# A nanobody against a PadR-family regulator

The target was a PadR N-terminal domain-containing transcription regulator from Amycolatopsis.

Target sequence: MRAAREMDRLATTFLIGGTDARFTAVALRRDTGLRSSRMLPLLDEMKRLGWITTEWPETDPARAQCYYRLTERGREELSDA

Starting nanobody: QVQLVESGGGLVQAGGSLRLSCAASGYTFSDLVFGWYRQAPGKERELVAGIGPSPSDTYYADSVKGRFTISRDNAKNTVYLQMNSLKPEDTAVYYCAAASASLDGKQYWGQGTQVTVSS

Modelled complex:
């Protein structure tokens, strides 16, 4: 199914990066080849499931940045699938 | 290029509400992050609220949590800041800003809109 393959591409990207890697939406689109309209609902689902989290770095308020990062739960759940 | 135009500022009594709008033109990347910043006289500009590419990815400064709500309408290329329970301390020029993560260091700023909260 298309959605399962698209999720698989996202999951692979996060797993390769590990729990220390941070990704912007642009980097994730580049790495997976997904359009935002396809990718953002998948990221929302992964966030709802607790597999990823978002971070807003404090050190640069003039450069508001939103990063996605794999949680330990996500690493475990996505590795077992 | 992204051009940003703020509106909705004005004078309001403490406890009142205002809704600020930030219209983006030129074109809008779905990957853009938007923020509302404010600067009071003699103070540094501070991030008040941020919103990521997904409308559910929001950030609020502690001083405004529970009172302000950031939202975006991607069909209208517009970002909003709903400001409730306003205090005199919220008096500032409010700026809308957008950034593209792929263009680190590039930011787009609006002209600012004055919000004045009287006691």
């Amino acid at each position: 199914m298309r959605a399962a393959r698209e999720m698989d591409r996202l999951a692979t990207t996060f797993l390769i990066g590990g729990t220390d890697a941070r990704f912007t939406a642009v980097a994730l689109r580049r790495d997976t080849g997904l359009r935002s309209s396809r990718m953002l609902p998948l990221l929302d689902e992964m966030k709802r499931l607790g597999w990823i989290t978002t971070e807003w770095p404090e050190t640069d308020p003039a450069r508001a940045q939103c990063y996605y990062r794999l949680t330990e739960r996500g690493r475990e759940e996505l590795s077992d699938a | 290029q992204v051009q940003l135009v703020e509106s909705g500022g004005g004078l309001v009594q403490a406890g009142g509400s205002l809704r600020l709008s930030c219209a983006a033109s030129g074109y809008t990347f779905s990957d853009l992050v938007f923020g509302w910043y404010r600067q009071a006289p003699g103070k540094e500009r501070e991030l008040v609220a941020g919103i990521g590419p997904s409308p559910s990815d929001t950030y609020y400064a502690d001083s405004v949590k529970g009172r302000f709500t950031i939202s975006r309408d991607n069909a209208k290329n517009t970002v909003y800041l709903q400001m409730n329970s306003l205090k005199p301390e919220d008096t500032a020029v409010y700026y809308c800003a957008a950034a593209s993560a792929s263009l680190d260091g590039k930011q787009y700023w609006g002209q600012g809109t004055q919000v004045t909260v009287s006691s």

The target site combined nonpolar residues (L40, W56, Y68), charged helical residues (R29, D44, K47) and a loop running through D60, P61, A62 and A64. Numbering is sequential along each chain and follows no antibody scheme.

All structures and binding changes were computed from predicted interfaces, not measured. Each trial modified the reference, meaning the best design so far. The starting nanobody had no reliable pose, so its contacts were unknown.

## 1. Position 31

The swap was D to Y at position 31, in CDR1. It was predicted to reduce affinity. Trading an acid for an aromatic ring left the pose uncertain.

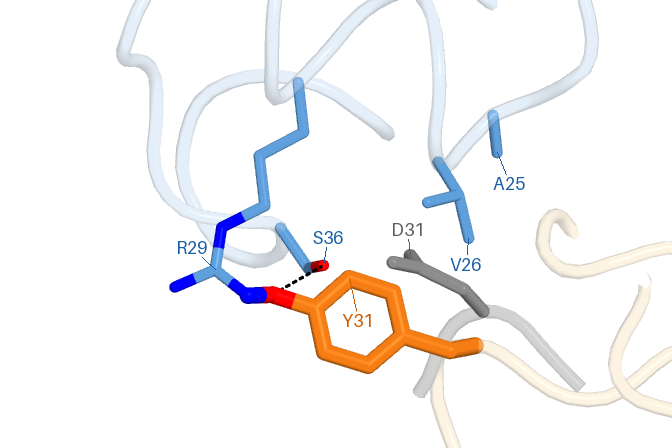
D to Y at position 31, old side chain gray and new orange, with target A25, V26, R29 and S36 in blue. The close-ups each come from a single predicted structure, whose polar contacts are dashed; the text counts only contacts that most of the models share.

## 2. Position 54

S to R at position 54 put a long cation in CDR2. Modelled association was disfavored relative to the reference, with no dependable pose to explain why.

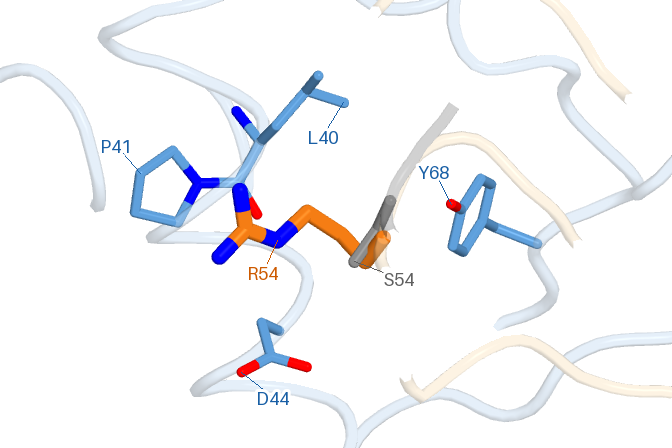
S to R at position 54, with target L40, P41, D44 and Y68.

## 3. Position 53

P to R at position 53 replaced a rigid CDR2 residue with a flexible, charged one. Predicted affinity decreased, and the binder's placement stayed unresolved.

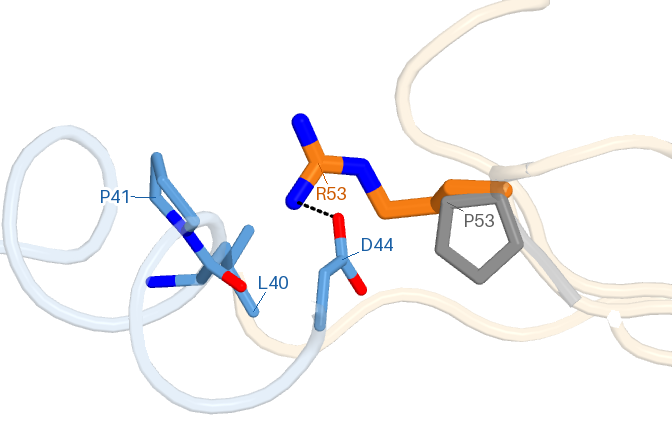
P to R at position 53, old binder superposed on the new pose, with target L40, P41 and D44.

## 4. Position 57

D to V at position 57 exchanged a CDR2 acid for a branched hydrocarbon. The binder was predicted to underperform the reference, and no contacts could be assigned.

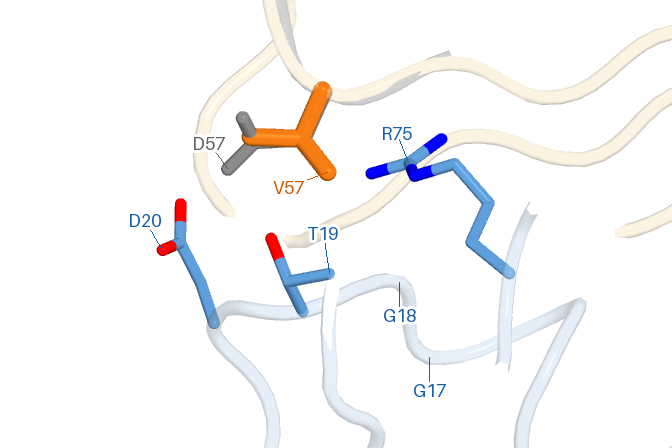
D to V at position 57, old binder superposed on the new pose, with target T19, D20 and R75.

## 5. Position 57

D to F at position 57 introduced a larger hydrophobic group. Binding was expected to be looser, again without a trustworthy pose.

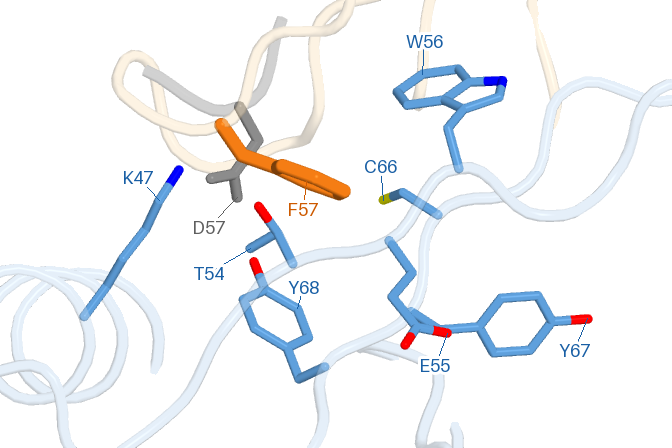
D to F at position 57, with target K47, T54, W56 and Y68.

## 6. Position 54

S to Y at position 54 kept a hydroxyl while adding a ring. The variant was predicted to bind less readily, for no identifiable structural reason.

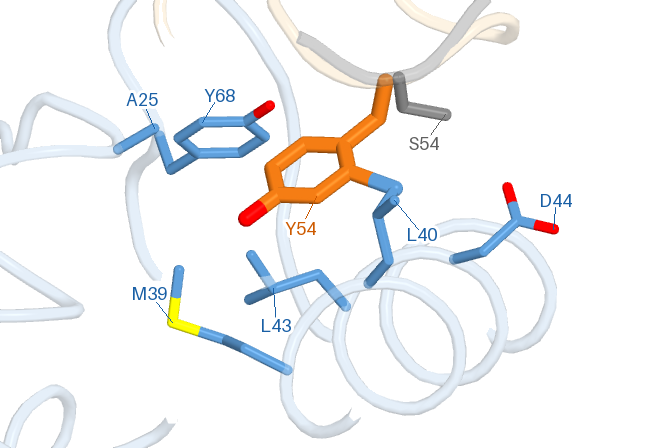
S to Y at position 54, with target L40, L43, D44 and Y68.

## 7. Position 57

D to N at position 57 removed the charge but preserved the shape. The prediction classed it as affinity-reducing. Although the pose remained uncertain, losses with V, F and N suggested that the carboxylate mattered.

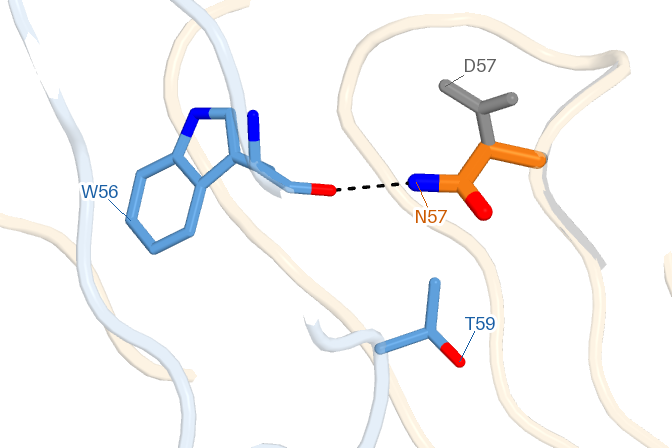
D to N at position 57, old binder superposed on the new pose, with target W56 and T59.

## 8. Position 51

I to D at position 51 replaced a hydrophobic CDR2 residue with an acid. Computed association was disfavored and no clear pose emerged, leaving the starting design as the reference.

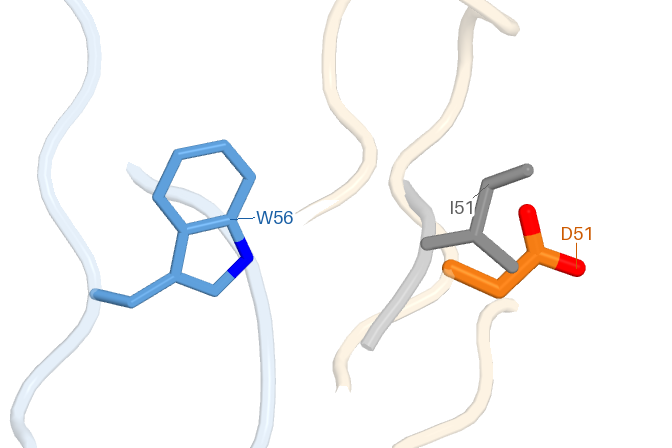
I to D at position 51, with target W56.

## 9. Position 99

The swap was A to P at position 99, in CDR3. Predicted affinity increased, and the variant became the reference. A credible pose appeared, with binder P99 grazing target P61, A62 and A64. Such light contact suggested that proline helped by restricting the loop's shape.

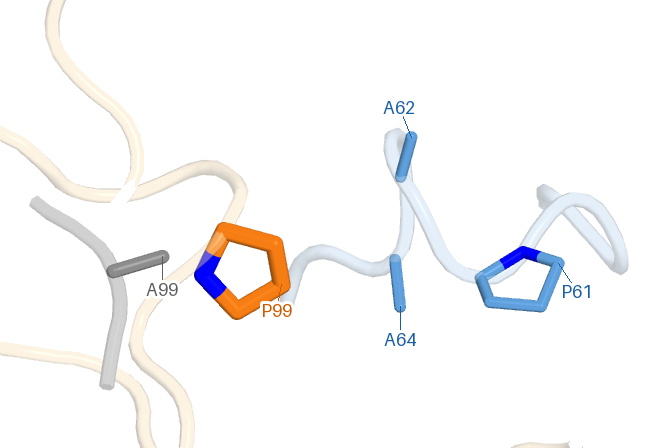
A to P at position 99, with target P61, A62 and A64.

## 10. Position 57

D to N at position 57 recurred in this background. Binder D57 formed a salt bridge with target K47, lay against C66 and Y68, hydrogen-bonded to Y68 and sat near the like-charged D44.

The variant was predicted to underperform the reference badly, and its pose became uncertain. The salt bridge probably outweighed any repulsion from target D44.

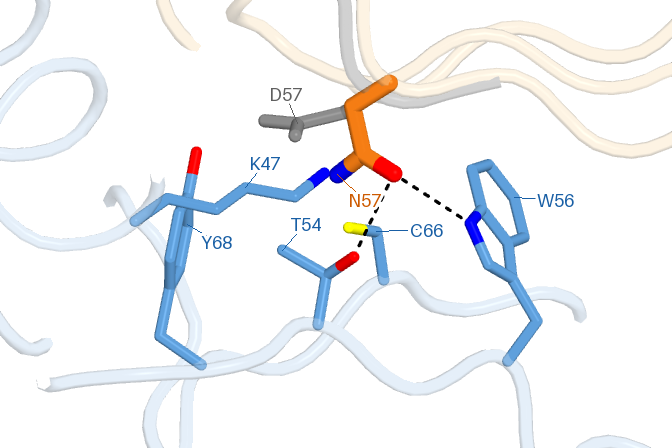
D to N at position 57, with target K47, C66 and Y68.

## 11. Position 52

G to D at position 52 changed a CDR2 glycine that brushed target W56 and C66. Binding was expected to be much looser. No reliable pose remained, perhaps because there was little room for a side chain.

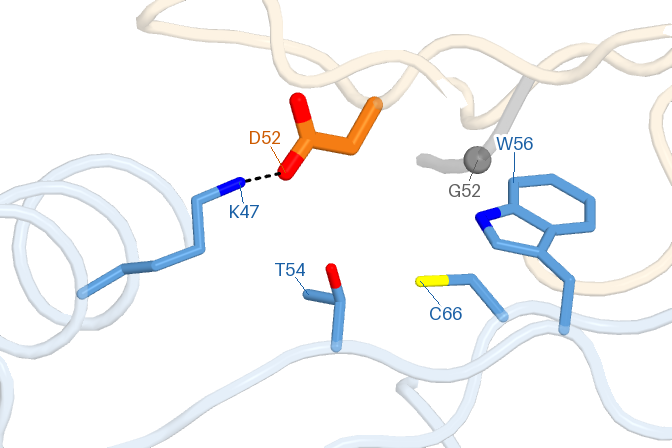
G to D at position 52, with target W56 and C66.

## 12. Position 35

G to I at position 35 changed a CDR1 residue with no consistent target contact. The binder was predicted to bind far more readily and became the reference.

Binder I35 rested against target P61 and A64, apparently filling a gap with nonpolar surface. Binder L47 gained packing with target T59, and binder D57 with target T54, although binder Y37 lost its hydrogen bond to the target P61 backbone.

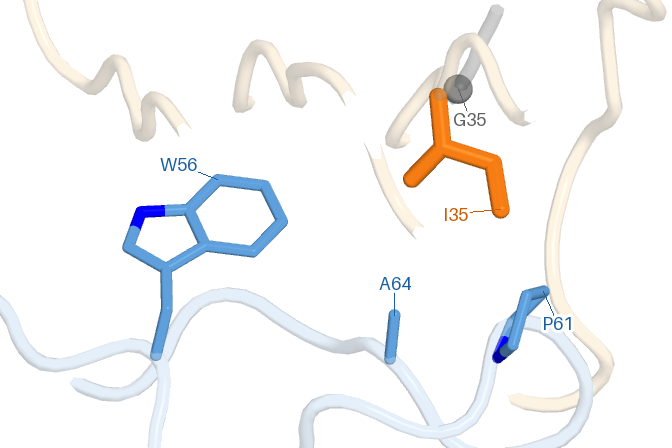
G to I at position 35, with target W56, P61 and A64.

## 13. Positions 32, 53 and 103

This trial combined L to Y at position 32, P to L at position 53 and L to I at position 103. Binder L32 had no persistent contact, while P53 lay against target L40 and binder L103 against target V26.

The combination was predicted to enhance affinity and was carried forward. Binder L53 reached target A25 as well as L40, binder I103 only grazed target R29, and binder Y32 remained unengaged. Binder D57 was also no longer near target D44. Broader packing and reduced repulsion may have helped, but no single swap could be credited.

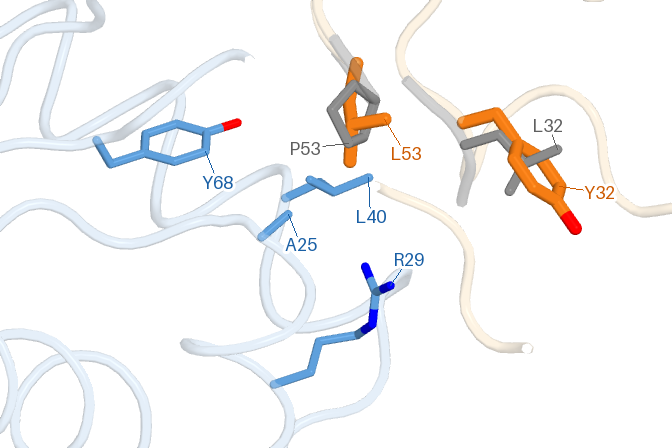
P to L at position 53 and L to Y at position 32, with target A25, R29 and L40.

## 14. Positions 52, 57 and 99

The swaps were G to R at position 52, D to S at position 57 and P to A at position 99. Binder G52 brushed target W56 and C66, binder D57 paired with target K47 and leaned on T54, and binder P99 grazed target A64.

Modelled association was strongly disfavored, and the pose became unreliable. Crowding, the missing carboxylate or a looser CDR3 could each have contributed.

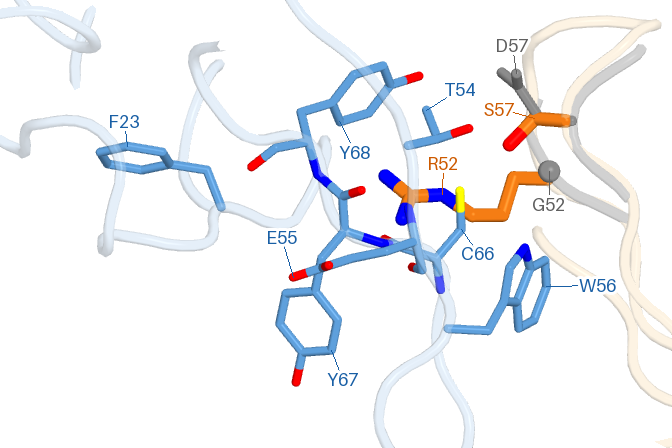
G to R at position 52 and D to S at position 57, superposed on the earlier pose, with target T54, W56 and C66.

## 15. Position 51

I to W at position 51 enlarged a residue in marginal contact with target W56. Predicted affinity decreased sharply.

The tryptophan's contact stayed marginal. Binder I35 exchanged packing against target A64 for W56, and binder D57 gained a backbone hydrogen bond to target W56. These shifts did not readily explain so large a loss.

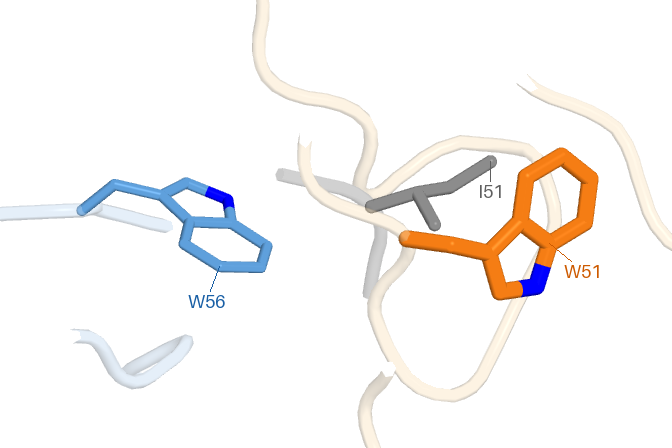
I to W at position 51, with target W56.

## 16. Position 100

S to D at position 100 changed a CDR3 serine that lightly touched target Q65. The variant was predicted to underperform the reference.

The aspartate found no steady partner, and binder I35 and L47 lost packing with target P61 and T59, respectively. These losses apparently outweighed a restored hydrogen bond from binder Y37 to the target P61 backbone and new packing between binder P99 and target Q65.

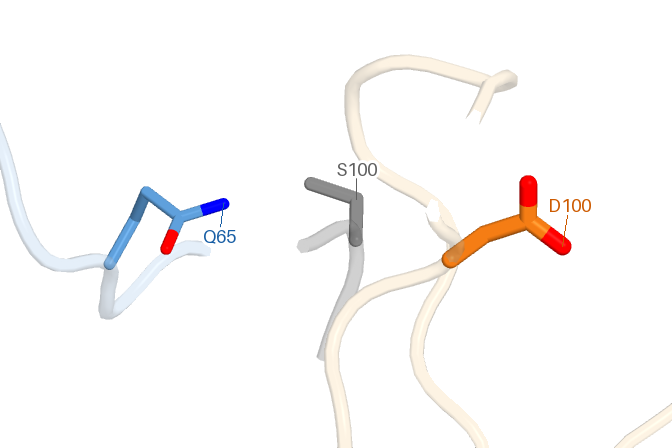
S to D at position 100, with target Q65.

## 17. Positions 58, 59 and 99

This trial joined T to A at position 58, Y to L at position 59 and P to E at position 99. Binder T58 brushed target W56, binder Y59 rested against it, and binder P99 grazed target A64.

Binding was expected to be far looser, with no dependable pose. Losing the aromatic packing or proline's rigidity was a plausible cause, though the effects were inseparable.

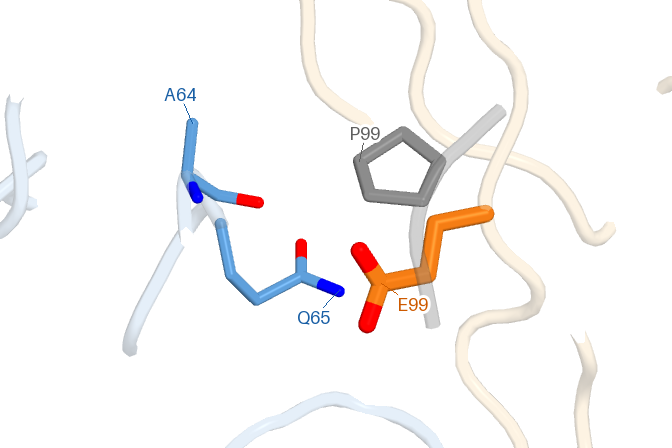
P to E at position 99, superposed on the earlier pose, with target A64 and Q65.

## 18. Position 54

S to N at position 54 changed a serine in glancing contact with target D44 and K47. The binder was predicted to bind more readily, and the swap was kept.

Binder N54 lay against target L40 and hydrogen-bonded to its backbone. This apparently offset a lost hydrogen bond between binder D31 and target S36, and lost packing between binder D57 and target K47. A compact amide may fit better than R or Y, though those were tried only in the starting design.

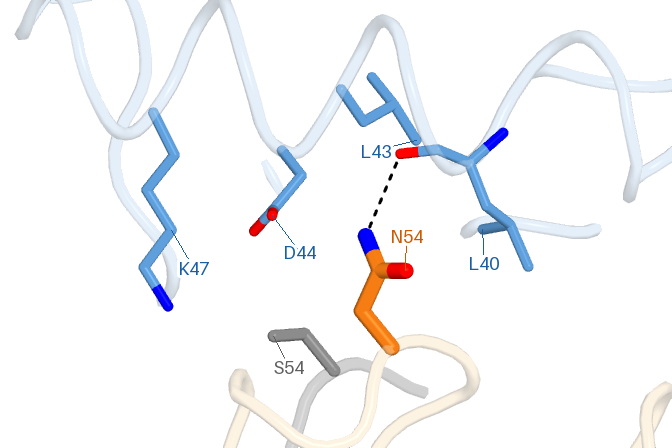
S to N at position 54, with target L40, D44 and K47.

## 19. Positions 53, 99 and 103

The swaps were L to S at position 53, P to A at position 99 and I to L at position 103. Binder L53 and P99 lay against target L40 and A62, respectively, while binder I103 brushed target V26 and R29.

The prediction classed the set as strongly affinity-reducing. Binder S53 still met target L40, binder A99 only grazed target Q65, and binder L103 had no stable contact. Binder Q107 gained a hydrogen bond to the target P61 backbone, while binder D57 lost packing with target C66. Less nonpolar surface and a more flexible CDR3 may both have contributed.

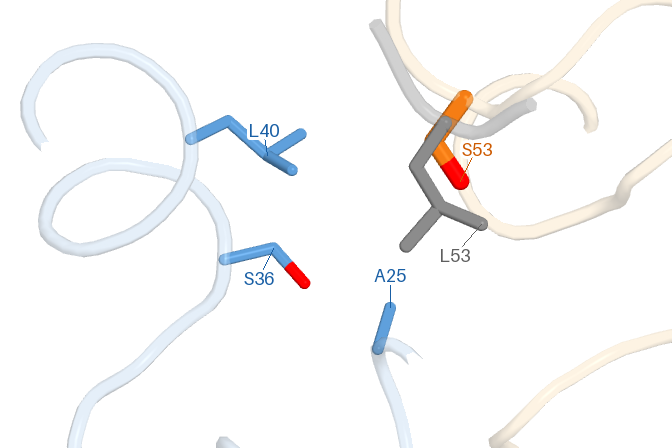
L to S at position 53, with target A25, S36 and L40.

## The resulting design

The design from trial 18 was the best overall, predicted to bind far better than the start.

Final sequence: QVQLVESGGGLVQAGGSLRLSCAASGYTFSDYVFIWYRQAPGKERELVAGIGLNPSDTYYADSVKGRFTISRDNAKNTVYLQMNSLKPEDTAVYYCAAPSASIDGKQYWGQGTQVTVSS

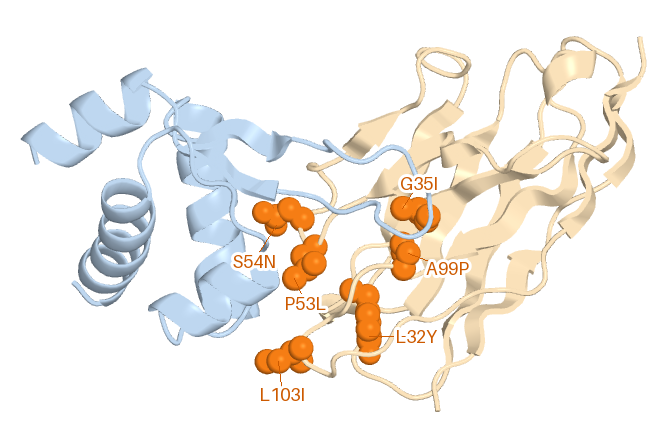
The final complex, target pale blue and binder pale orange, with side chains that differ from the start as orange spheres.

## What this target wants from a binder

The predictions favored nonpolar packing against the target loop from T59 to A64, supplied by binder I35 and P99 with framework Y37, L47 and W109. Binder S100 added a hydrogen bond to the target A64 backbone. Binder V33 and aromatic Y59 covered target W56, while aliphatic L53 and the N54 amide of the binder engaged target L40.

They also favored complementary charges: binder D57 with target K47, binder D31 with target R29, and binder R45 with target D60. Binder S56 offered a small polar partner for target D44.

On the binder, the predictions argued against removing the acid at 31 or 57, replacing I51 with D or W, putting a charge at 52 or an acid at 100, and placing R at 53 or R or Y at 54. Every variant that gave up P99 fared far worse, although each carried other swaps too.